Reading a nanobody interface, one mutant at a time

A tryptophan, next to last in the target's chain, is the most distinctive residue of the site studied here. It lies in a short strand, with loops and a helix nearby. The target is the NACHT, LRR and PYD domains-containing protein 14-like of Oreochromis aureus, possibly just one domain of it, and the binder is a nanobody (VHH).

Target sequence: MRLLDVGYNKNLQDSGVKHLCGFLESPGCGLETLRLKDCGLSKISCDYLAAALKSNPSHLRDVDLWDNNLTYPDVKQLSDLQQSPDYRLETLGWG

Starting nanobody: QVQLQESGGGLVQAGGSLRLSCAASGSTISSYSMGWYRQAPGKEREFVATILRRGRTFYADSVKGRFTISRDNAKNTVYLQMNSLKPEDTAVYYCAVVLGFYKGRGAFAAYWGQGTQVTVSS

Backbone model:
């Protein structure tokens, strides 16, 4: 699986993202694109995603967090990973 | 702290070409995604082009096929080649570091340069 789009799931929230991160951390996860537009997320989800990418840095390229009312401080850890040569994360959107 | 200085703007006739340069100092740009933006009088600053750290590029629909963003990490410089210029391209062009970008959407940018004026006459 290279793409997961669960956008417009306002009931997903931070707890749903925590469960998703267990999948992202699994050996053999090949996910490249994760779309979480309008899912009721907060900074807590951004921190979960950052931790998951640090545990498994080699696949995720594109992350869409649009329409979750996030600001730059909320996503700063993820933005730092996007700029690190150790990670494949290329695009990260919020707003 | 990275500092950006744009150059290469000027007056050109419609259909002509210009190449803008964005020279960086104070930090290397090889670890950054970089972008070009523009602001016409009375309008908000708008996205023009982005080059990601790994070389992937994205363009606003209004400039696709006419503009090309590139980078030379050895010269710590980003370029915007602008071909087939139209009067609607008249604006101050800004270079910036791109802190967040998702295809087809806006970008979060910082460390803006002072800008270079491009004027396209008919």
């Amino acid at each position: 699986m290279r793409l997961l789009d669960v956008g417009y799931n306002k009931n997903l929230q931070d707890s749903g993202v925590k469960h998703l991160c267990g999948f992202l951390e699994s050996p053999g996860c090949g996910l490249e694109t994760l779309r979480l537009k309008d899912c009721g997320l907060s900074k807590i989800s951004c921190d979960y995603l950052a931790a998951a990418l640090k545990s498994n840095p080699s696949h995720l390229r594109d992350v869409d967090l649009w329409d979750n009312n996030l600001t730059y401080p909320d996503v700063k850890q993820l933005s730092d990973l996007q700029q690190s040569p150790d990670y494949r994360l290329e695009t990260l959107g919020w707003g | 702290q990275v500092q950006l200085q744009e150059s290469g703007g000027g007056l050109v006739q419609a259909g002509g070409s210009l190449r803008l340069s964005c020279a960086a100092s104070g930090s290397t740009i090889s670890s950054y995604s970089m972008g070009w933006y523009r602001q016409a009088p009375g309008k908000e600053r708008e996205f023009v082009a982005t080059i990601l750290r790994r070389g992937r590029t994205f363009y606003a629909d209004s400039v696709k096929g006419r503009f090309t963003i590139s980078r030379d990490n050895a010269k710590n410089t980003v370029y915007l080649q602008m071909n087939s210029l139209k009067p609607e391209d008249t604006a101050v062009y800004y270079c910036a570091v791109v802190l967040g970008f998702y295809k087809g959407r806006g970008a979060f940018a910082a460390y803006w340069g002072q800008g270079t004026q491009v004027t396209v006459s008919s």

That tryptophan is the target's W94. Numbering runs sequentially along each chain and follows no antibody scheme. All structures and binding effects below are model predictions, and none is an experimental finding.

Every change is made in the nanobody, in one of its binding loops, CDR1, CDR2 or CDR3. Each mutant is built on the running best and compared with it. At first that is the starting design, which the model cannot place reliably on the target.

Mutant 1. Q: What does Y102D do in CDR3? A: It is predicted to weaken binding. A large aromatic side chain gives way to a short, negatively charged one. Neither version has a dependable position on the target, so no contact explains the result. The starting design remains the running best.

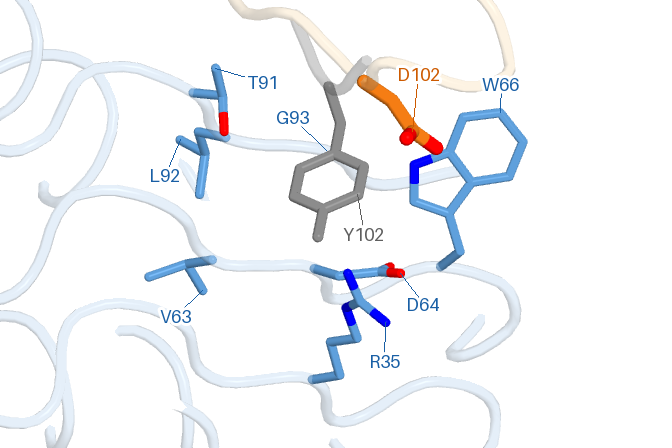
Y102D near target W66, T91, L92 and G93, with the old side chain gray, the new one orange and the target's residues blue. These views use one predicted model apiece and draw its polar contacts as dashes; a bond that most other predictions lack is treated as absent in the text.

Mutant 2. Q: What happens with F101L and R105L, both in CDR3? A: Predicted binding weakens. The loop gives up an aromatic ring and a positive charge for two leucines. The docking is uncertain before and after, and the effects of the two changes cannot be separated. Neither is kept.

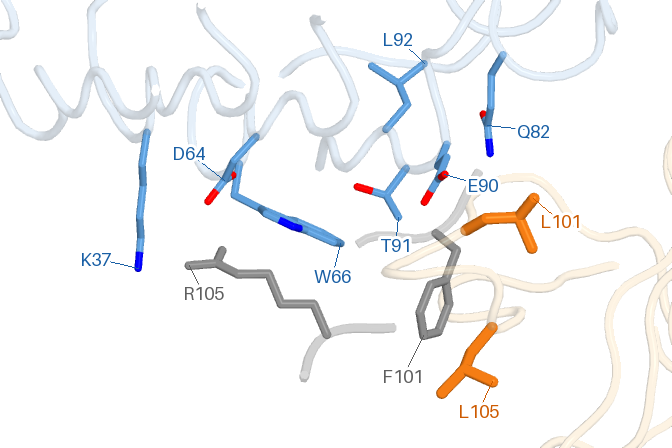
F101L and R105L, with target K37, D64, W66 and T91.

Mutant 3. Q: How does R53L in CDR2 fare? A: This change is predicted to weaken binding and is dropped. Leucine has neither arginine's charge nor its hydrogen-bond donors. That chemistry may matter here, but without a trustworthy pose no partner on the target can be named.

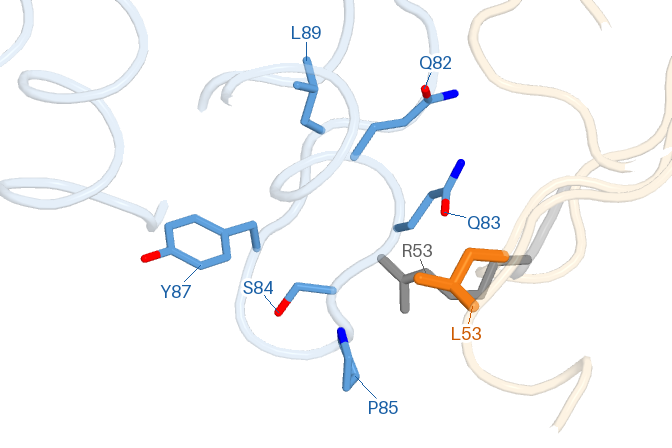
R53L, with target Q82, S84, Y87 and L89.

Mutant 4. Q: What follows from R53V in CDR2 together with Y102T in CDR3? A: Weaker binding is predicted. Both new side chains are short and branch close to the backbone, so both positions lose reach. The placement stays unresolved and offers no explanation. The running best is unchanged.

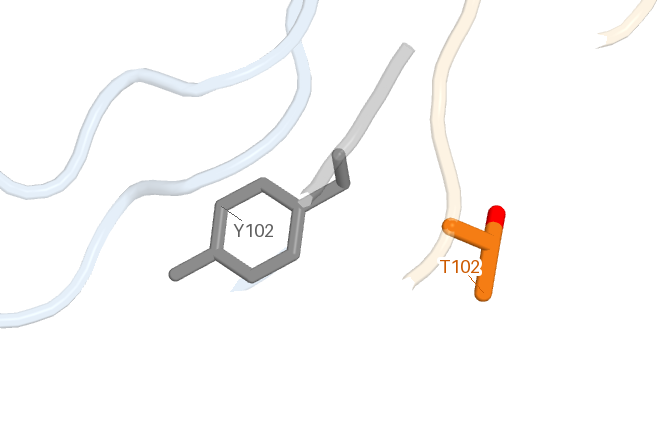
Y102T, with the old binder laid onto the new pose and no target residue close enough to be drawn.

Mutant 5. Q: What is the effect of R53P in CDR2? A: Proline is predicted to weaken binding, so the arginine stays. Proline restricts the backbone and has no amide hydrogen to donate. Either altered loop shape or the missing arginine could be responsible, and the uncertain poses cannot distinguish them.

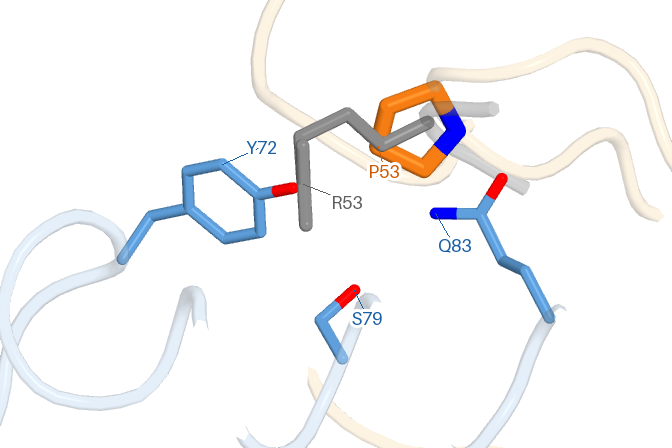
R53P, with the old binder laid onto the new pose, beside target Y72, S79 and Q83.

Mutant 6. Q: What about Y32F in CDR1 with L52P in CDR2? A: Together they weaken predicted binding. One change removes a hydroxyl from a ring, and the other is likely to stiffen CDR2. No reliable interface is available to show which matters, and both are discarded.

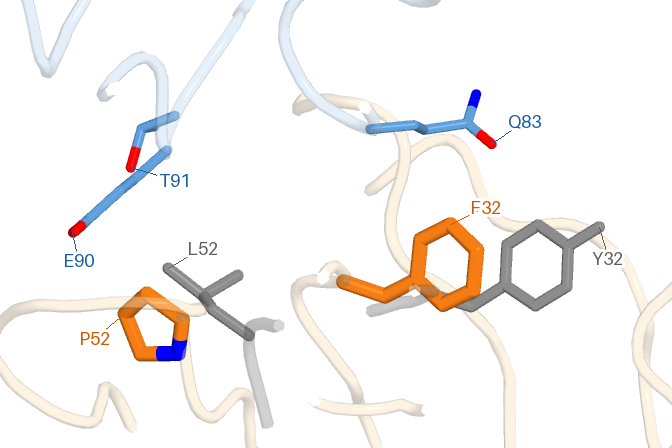
L52P and Y32F, with target Q83, E90 and T91.

Mutant 7. Q: What does R54G do in CDR2? A: It is predicted to strengthen binding greatly. The nanobody now settles into a credible pose, in which G54 only grazes target E90. So faint a contact cannot explain the gain. Removing a bulky, charged side chain, or allowing the backbone to turn more freely, may let the neighbouring residues seat themselves. R54G enters the running best.

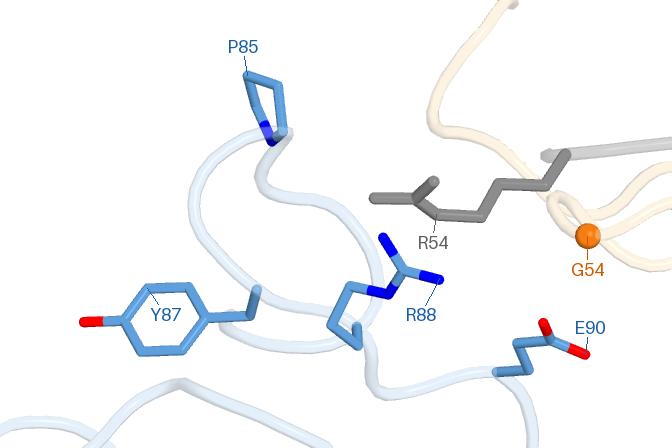
R54G, with target P85, Y87, R88 and E90.

Mutant 8. Q: How do F101W and Y102D fare together in CDR3? A: The pair is predicted to strengthen binding, and both are carried forward. Like F101 before it, W101 rests against target T91 and forms backbone-to-backbone hydrogen bonds with target L92 and W94, much as neighbouring strands do. Y102 lay against target W94 and G95, whereas D102 keeps the W94 contact and adds a hydrogen bond to it. That bond may help, but neither change is isolated here. Y102D alone weakened predicted binding in the starting design, so its value may depend on the residues around it.

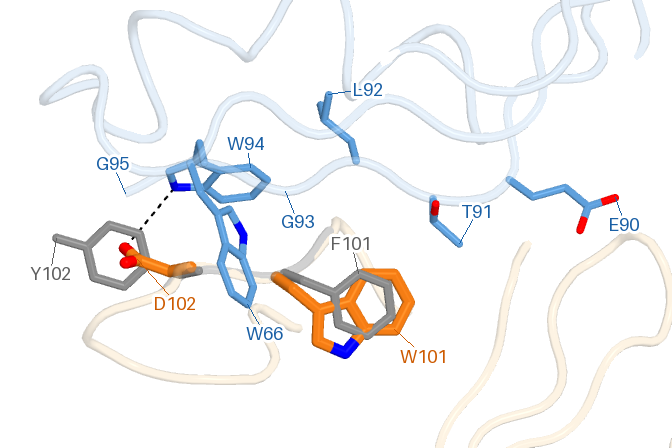
F101W and Y102D, with target T91, L92, W94 and G95.

Mutant 9. Q: What happens with S31T in CDR1 and L99Y in CDR3? A: They are predicted to weaken binding sharply. In the running best, S31 hydrogen-bonds to the backbone of target Q83 and sits against P85. L99 leans on target Y72, while its backbone hydrogen-bonds to S79 and Q82. The mutant has no dependable pose. Both replacements are larger and might crowd these contacts, though either could be the cause. Neither is kept.

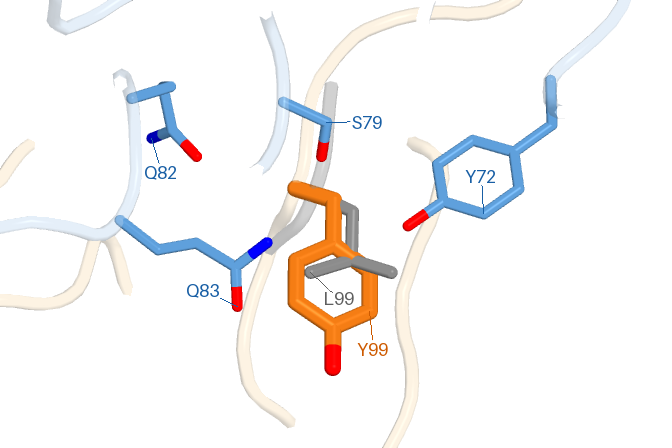
L99Y, with target Y72, S79, Q82 and Q83.

Mutant 10. Q: What comes of S31G in CDR1 with R53T in CDR2? A: Predicted binding weakens greatly, and the running best stands. R53 normally hydrogen-bonds to the backbone of target Q82, S84, Y87 and L89, and lies along Q82 and R88. Arginine's long arm and broad, donor-rich tip suit a loop that offers backbone carbonyls. Threonine probably cannot reach them, and glycine at 31 has no hydroxyl to offer target Q83. Either loss could explain why the model can no longer place the nanobody.

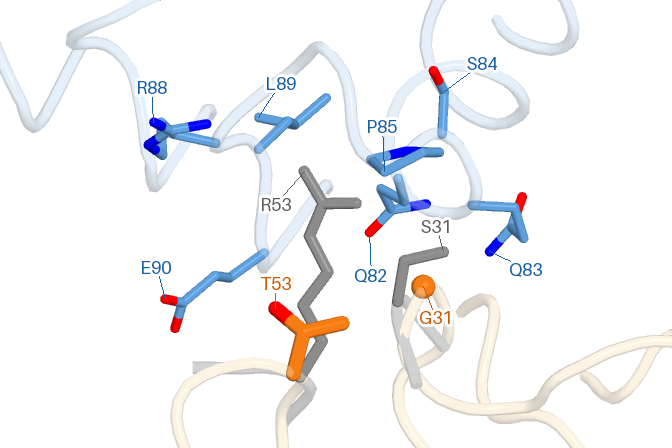
R53T and S31G, with the variant laid onto the earlier design's pose, beside target Q82, Q83, S84, P85 and L89.

Mutant 11. Q: How does the nanobody respond to R53M in CDR2 and G100F in CDR3? A: A large weakening of binding is predicted. Methionine keeps much of arginine's length but cannot donate its hydrogen bonds to the target backbone. G100 only brushes target Q82, L92 and W94, yet a phenyl ring may not fit where glycine passes. The pose becomes unreliable, with both explanations open, and the changes are dropped.

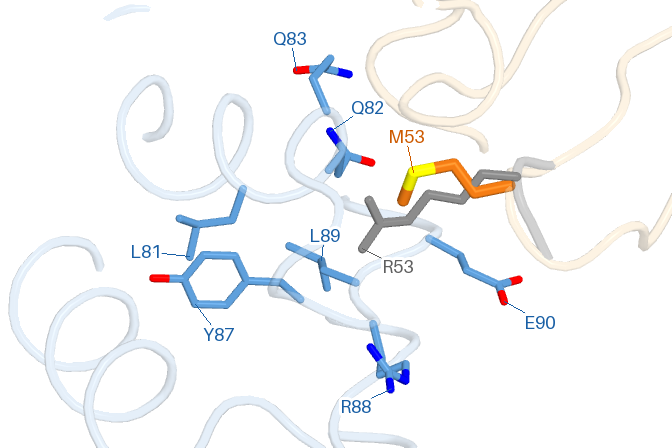
R53M, with the variant laid onto the earlier design's pose, beside target Q82, Y87, R88 and L89.

Mutant 12. Q: What do L99I and G100S do, side by side in CDR3? A: Modest as they look, they are predicted to weaken binding greatly. The docking turns uncertain, so the contacts of L99 with target Y72, S79 and Q82 can no longer be traced. Isoleucine branches nearer the backbone than leucine, and serine restricts a backbone that glycine leaves free. This stretch may need a precise shape to lie on the target. The running best keeps L99 and G100.

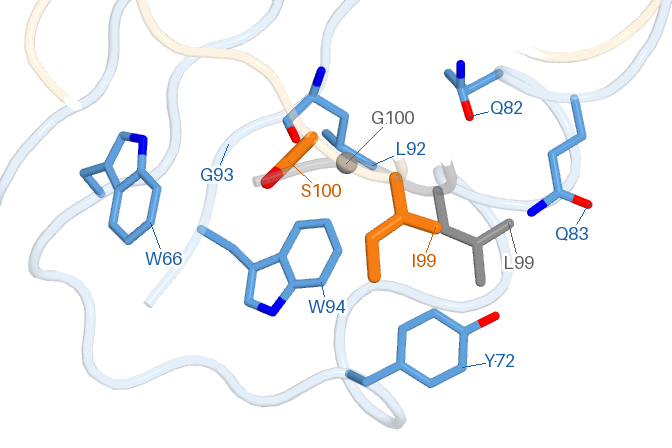
L99I and G100S, with target Y72, Q82, L92 and W94.

Mutant 13. Q: What is the result of L52F in CDR2 with V98I in CDR3? A: Binding is predicted to weaken markedly, and neither change is kept. L52 touches target T91, and F52 touches E90 as well. V98 skims target Q83, whereas I98 makes a backbone hydrogen bond to it. The nanobody's G54 also gains a backbone hydrogen bond to target E90, but its W101 loses contact with T91. The larger ring at 52 might displace W101, although these contacts do not clearly explain so large a loss. Added contacts need not mean a better design.

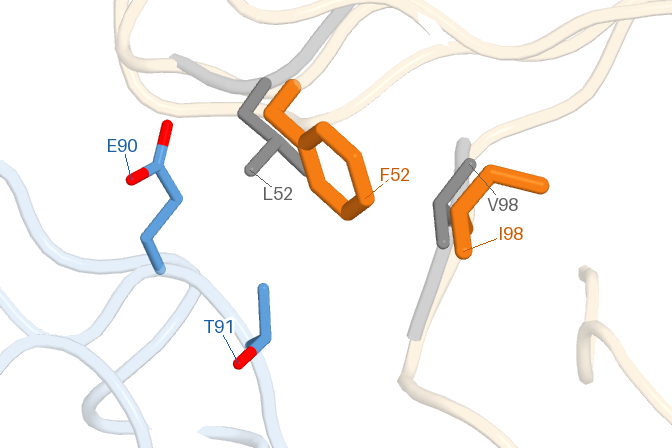
L52F and V98I, with target E90 and T91.

Mutant 14. Q: How does R56S in CDR2 fare alongside L99I in CDR3? A: The combination weakens predicted binding severely. R56 forms salt bridges with target D62 and E90, despite the like-charged target R61 nearby. Serine is short and neutral and cannot replace them. The mutant has no reliable placement, but it also shares L99I with mutant 12, so the lost salt bridges cannot take all the blame with any certainty. Both changes are set aside.

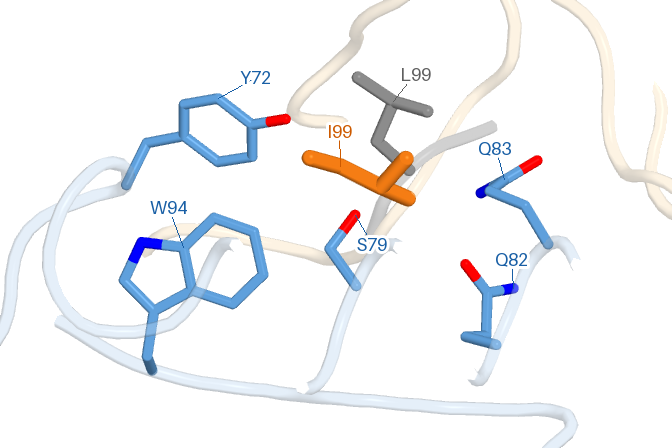
L99I, with target Y72, S79, Q82, Q83 and W94.

Mutant 15. Q: What happens with T28S and S33N, both in CDR1? A: They are predicted to strengthen binding, and both join the running best. Position 28 has no lasting target contact with either side chain. S33 scarcely reaches target E90, while N33 hydrogen-bonds to target Q82 and to the backbone of E90. The nanobody's L99 also gains contact with target Q83. Asparagine's amide can both donate and accept hydrogen bonds, which suits this polar spot. That makes S33N the likelier contributor, though it is not tested alone.

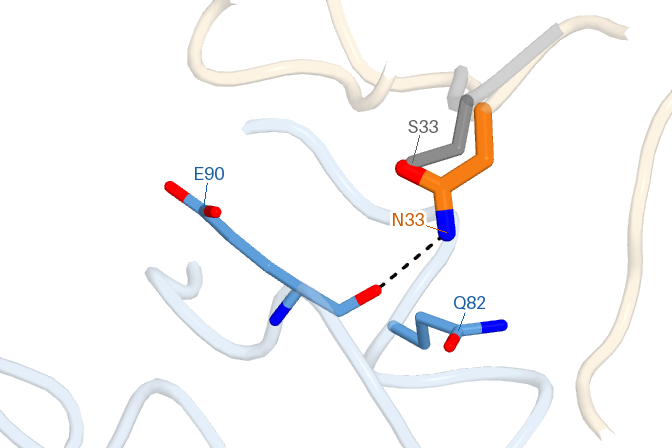
S33N, with target Q82 and E90.

Mutant 16. Q: What do R53I in CDR2 and W101F in CDR3 do together? A: The model predicts a steep weakening of binding, and neither is kept. R53 hydrogen-bonds to the target backbone at Q82, S84, Y87 and L89 and lies against E90. W101 rests on target T91 and pairs with the backbone of L92 and W94. The mutant loses its defined pose. Since F101 made those same contacts in an earlier design, suspicion falls mainly on isoleucine, whose side chain cannot hydrogen-bond, but the pair does not prove it.

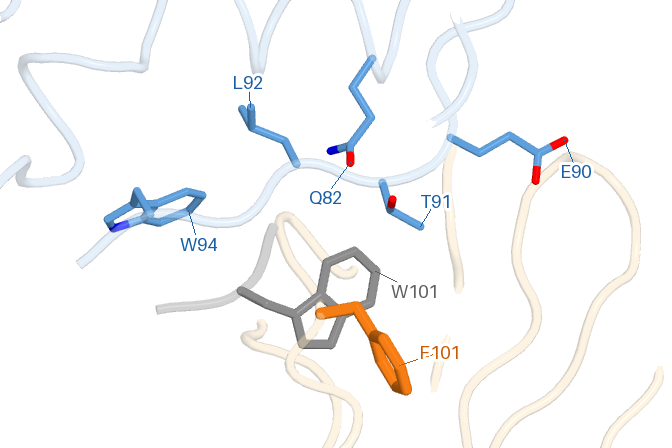
W101F, with the variant laid onto the earlier design's pose, beside target T91, L92 and W94.

The overall best is mutant 15, which carries T28S, S33N, R54G, F101W and Y102D. It is predicted to bind far more strongly than the starting design, and its modelled interface is confident.

Final nanobody: QVQLQESGGGLVQAGGSLRLSCAASGSSISSYNMGWYRQAPGKEREFVATILRGGRTFYADSVKGRFTISRDNAKNTVYLQMNSLKPEDTAVYYCAVVLGWDKGRGAFAAYWGQGTQVTVSS

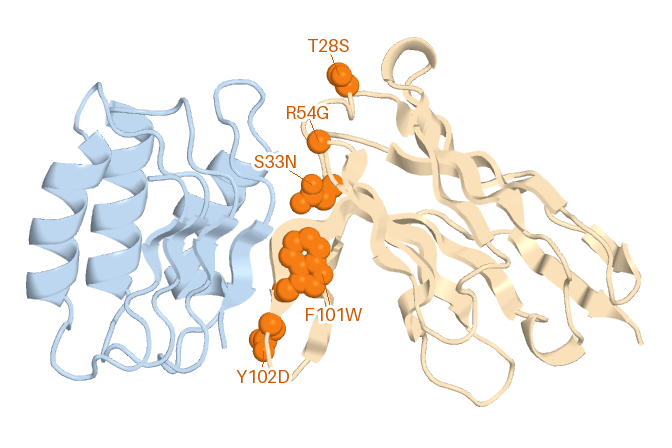
The whole final complex, with the target pale blue, the binder pale orange and the side chains that differ from the start shown as orange spheres.

What does this target want from a binder? Along its terminal strand, the predictions favor a CDR3 that pairs backbone to backbone with target L92 and W94. An aromatic residue at binder position 101 covers target T91, and D102 hydrogen-bonds to W94. The binder's K103 forms a salt bridge with target D67, touches W66 and G95, and pairs with the backbone of W94, while its F108 lies against Y72 and W94. These last two binder positions are never varied, so only the modelled contacts support them.

At the target's helix and the loop after it, the predictions favor well-placed hydrogen bonds. Arginine at binder position 53 reaches the backbone from target Q82 to L89, and every mutant that replaces it fares worse. A small hydroxyl at 31 meets target Q83, beside the ring of the binder's Y32, and an amide at 33 links target Q82 and E90. Leucine suits position 99, against target Y72 and Q83, and position 52, against T91. A positive side chain at 56 complements target D62 and E90.

The predictions also favor glycine at binder positions 54 and 100. They argue against replacing R53, restoring arginine at 54, adding bulk at 52, or reshaping positions 98 to 100. Most of these cautions come from paired changes, and the clearest single lesson is the large predicted gain from R54G.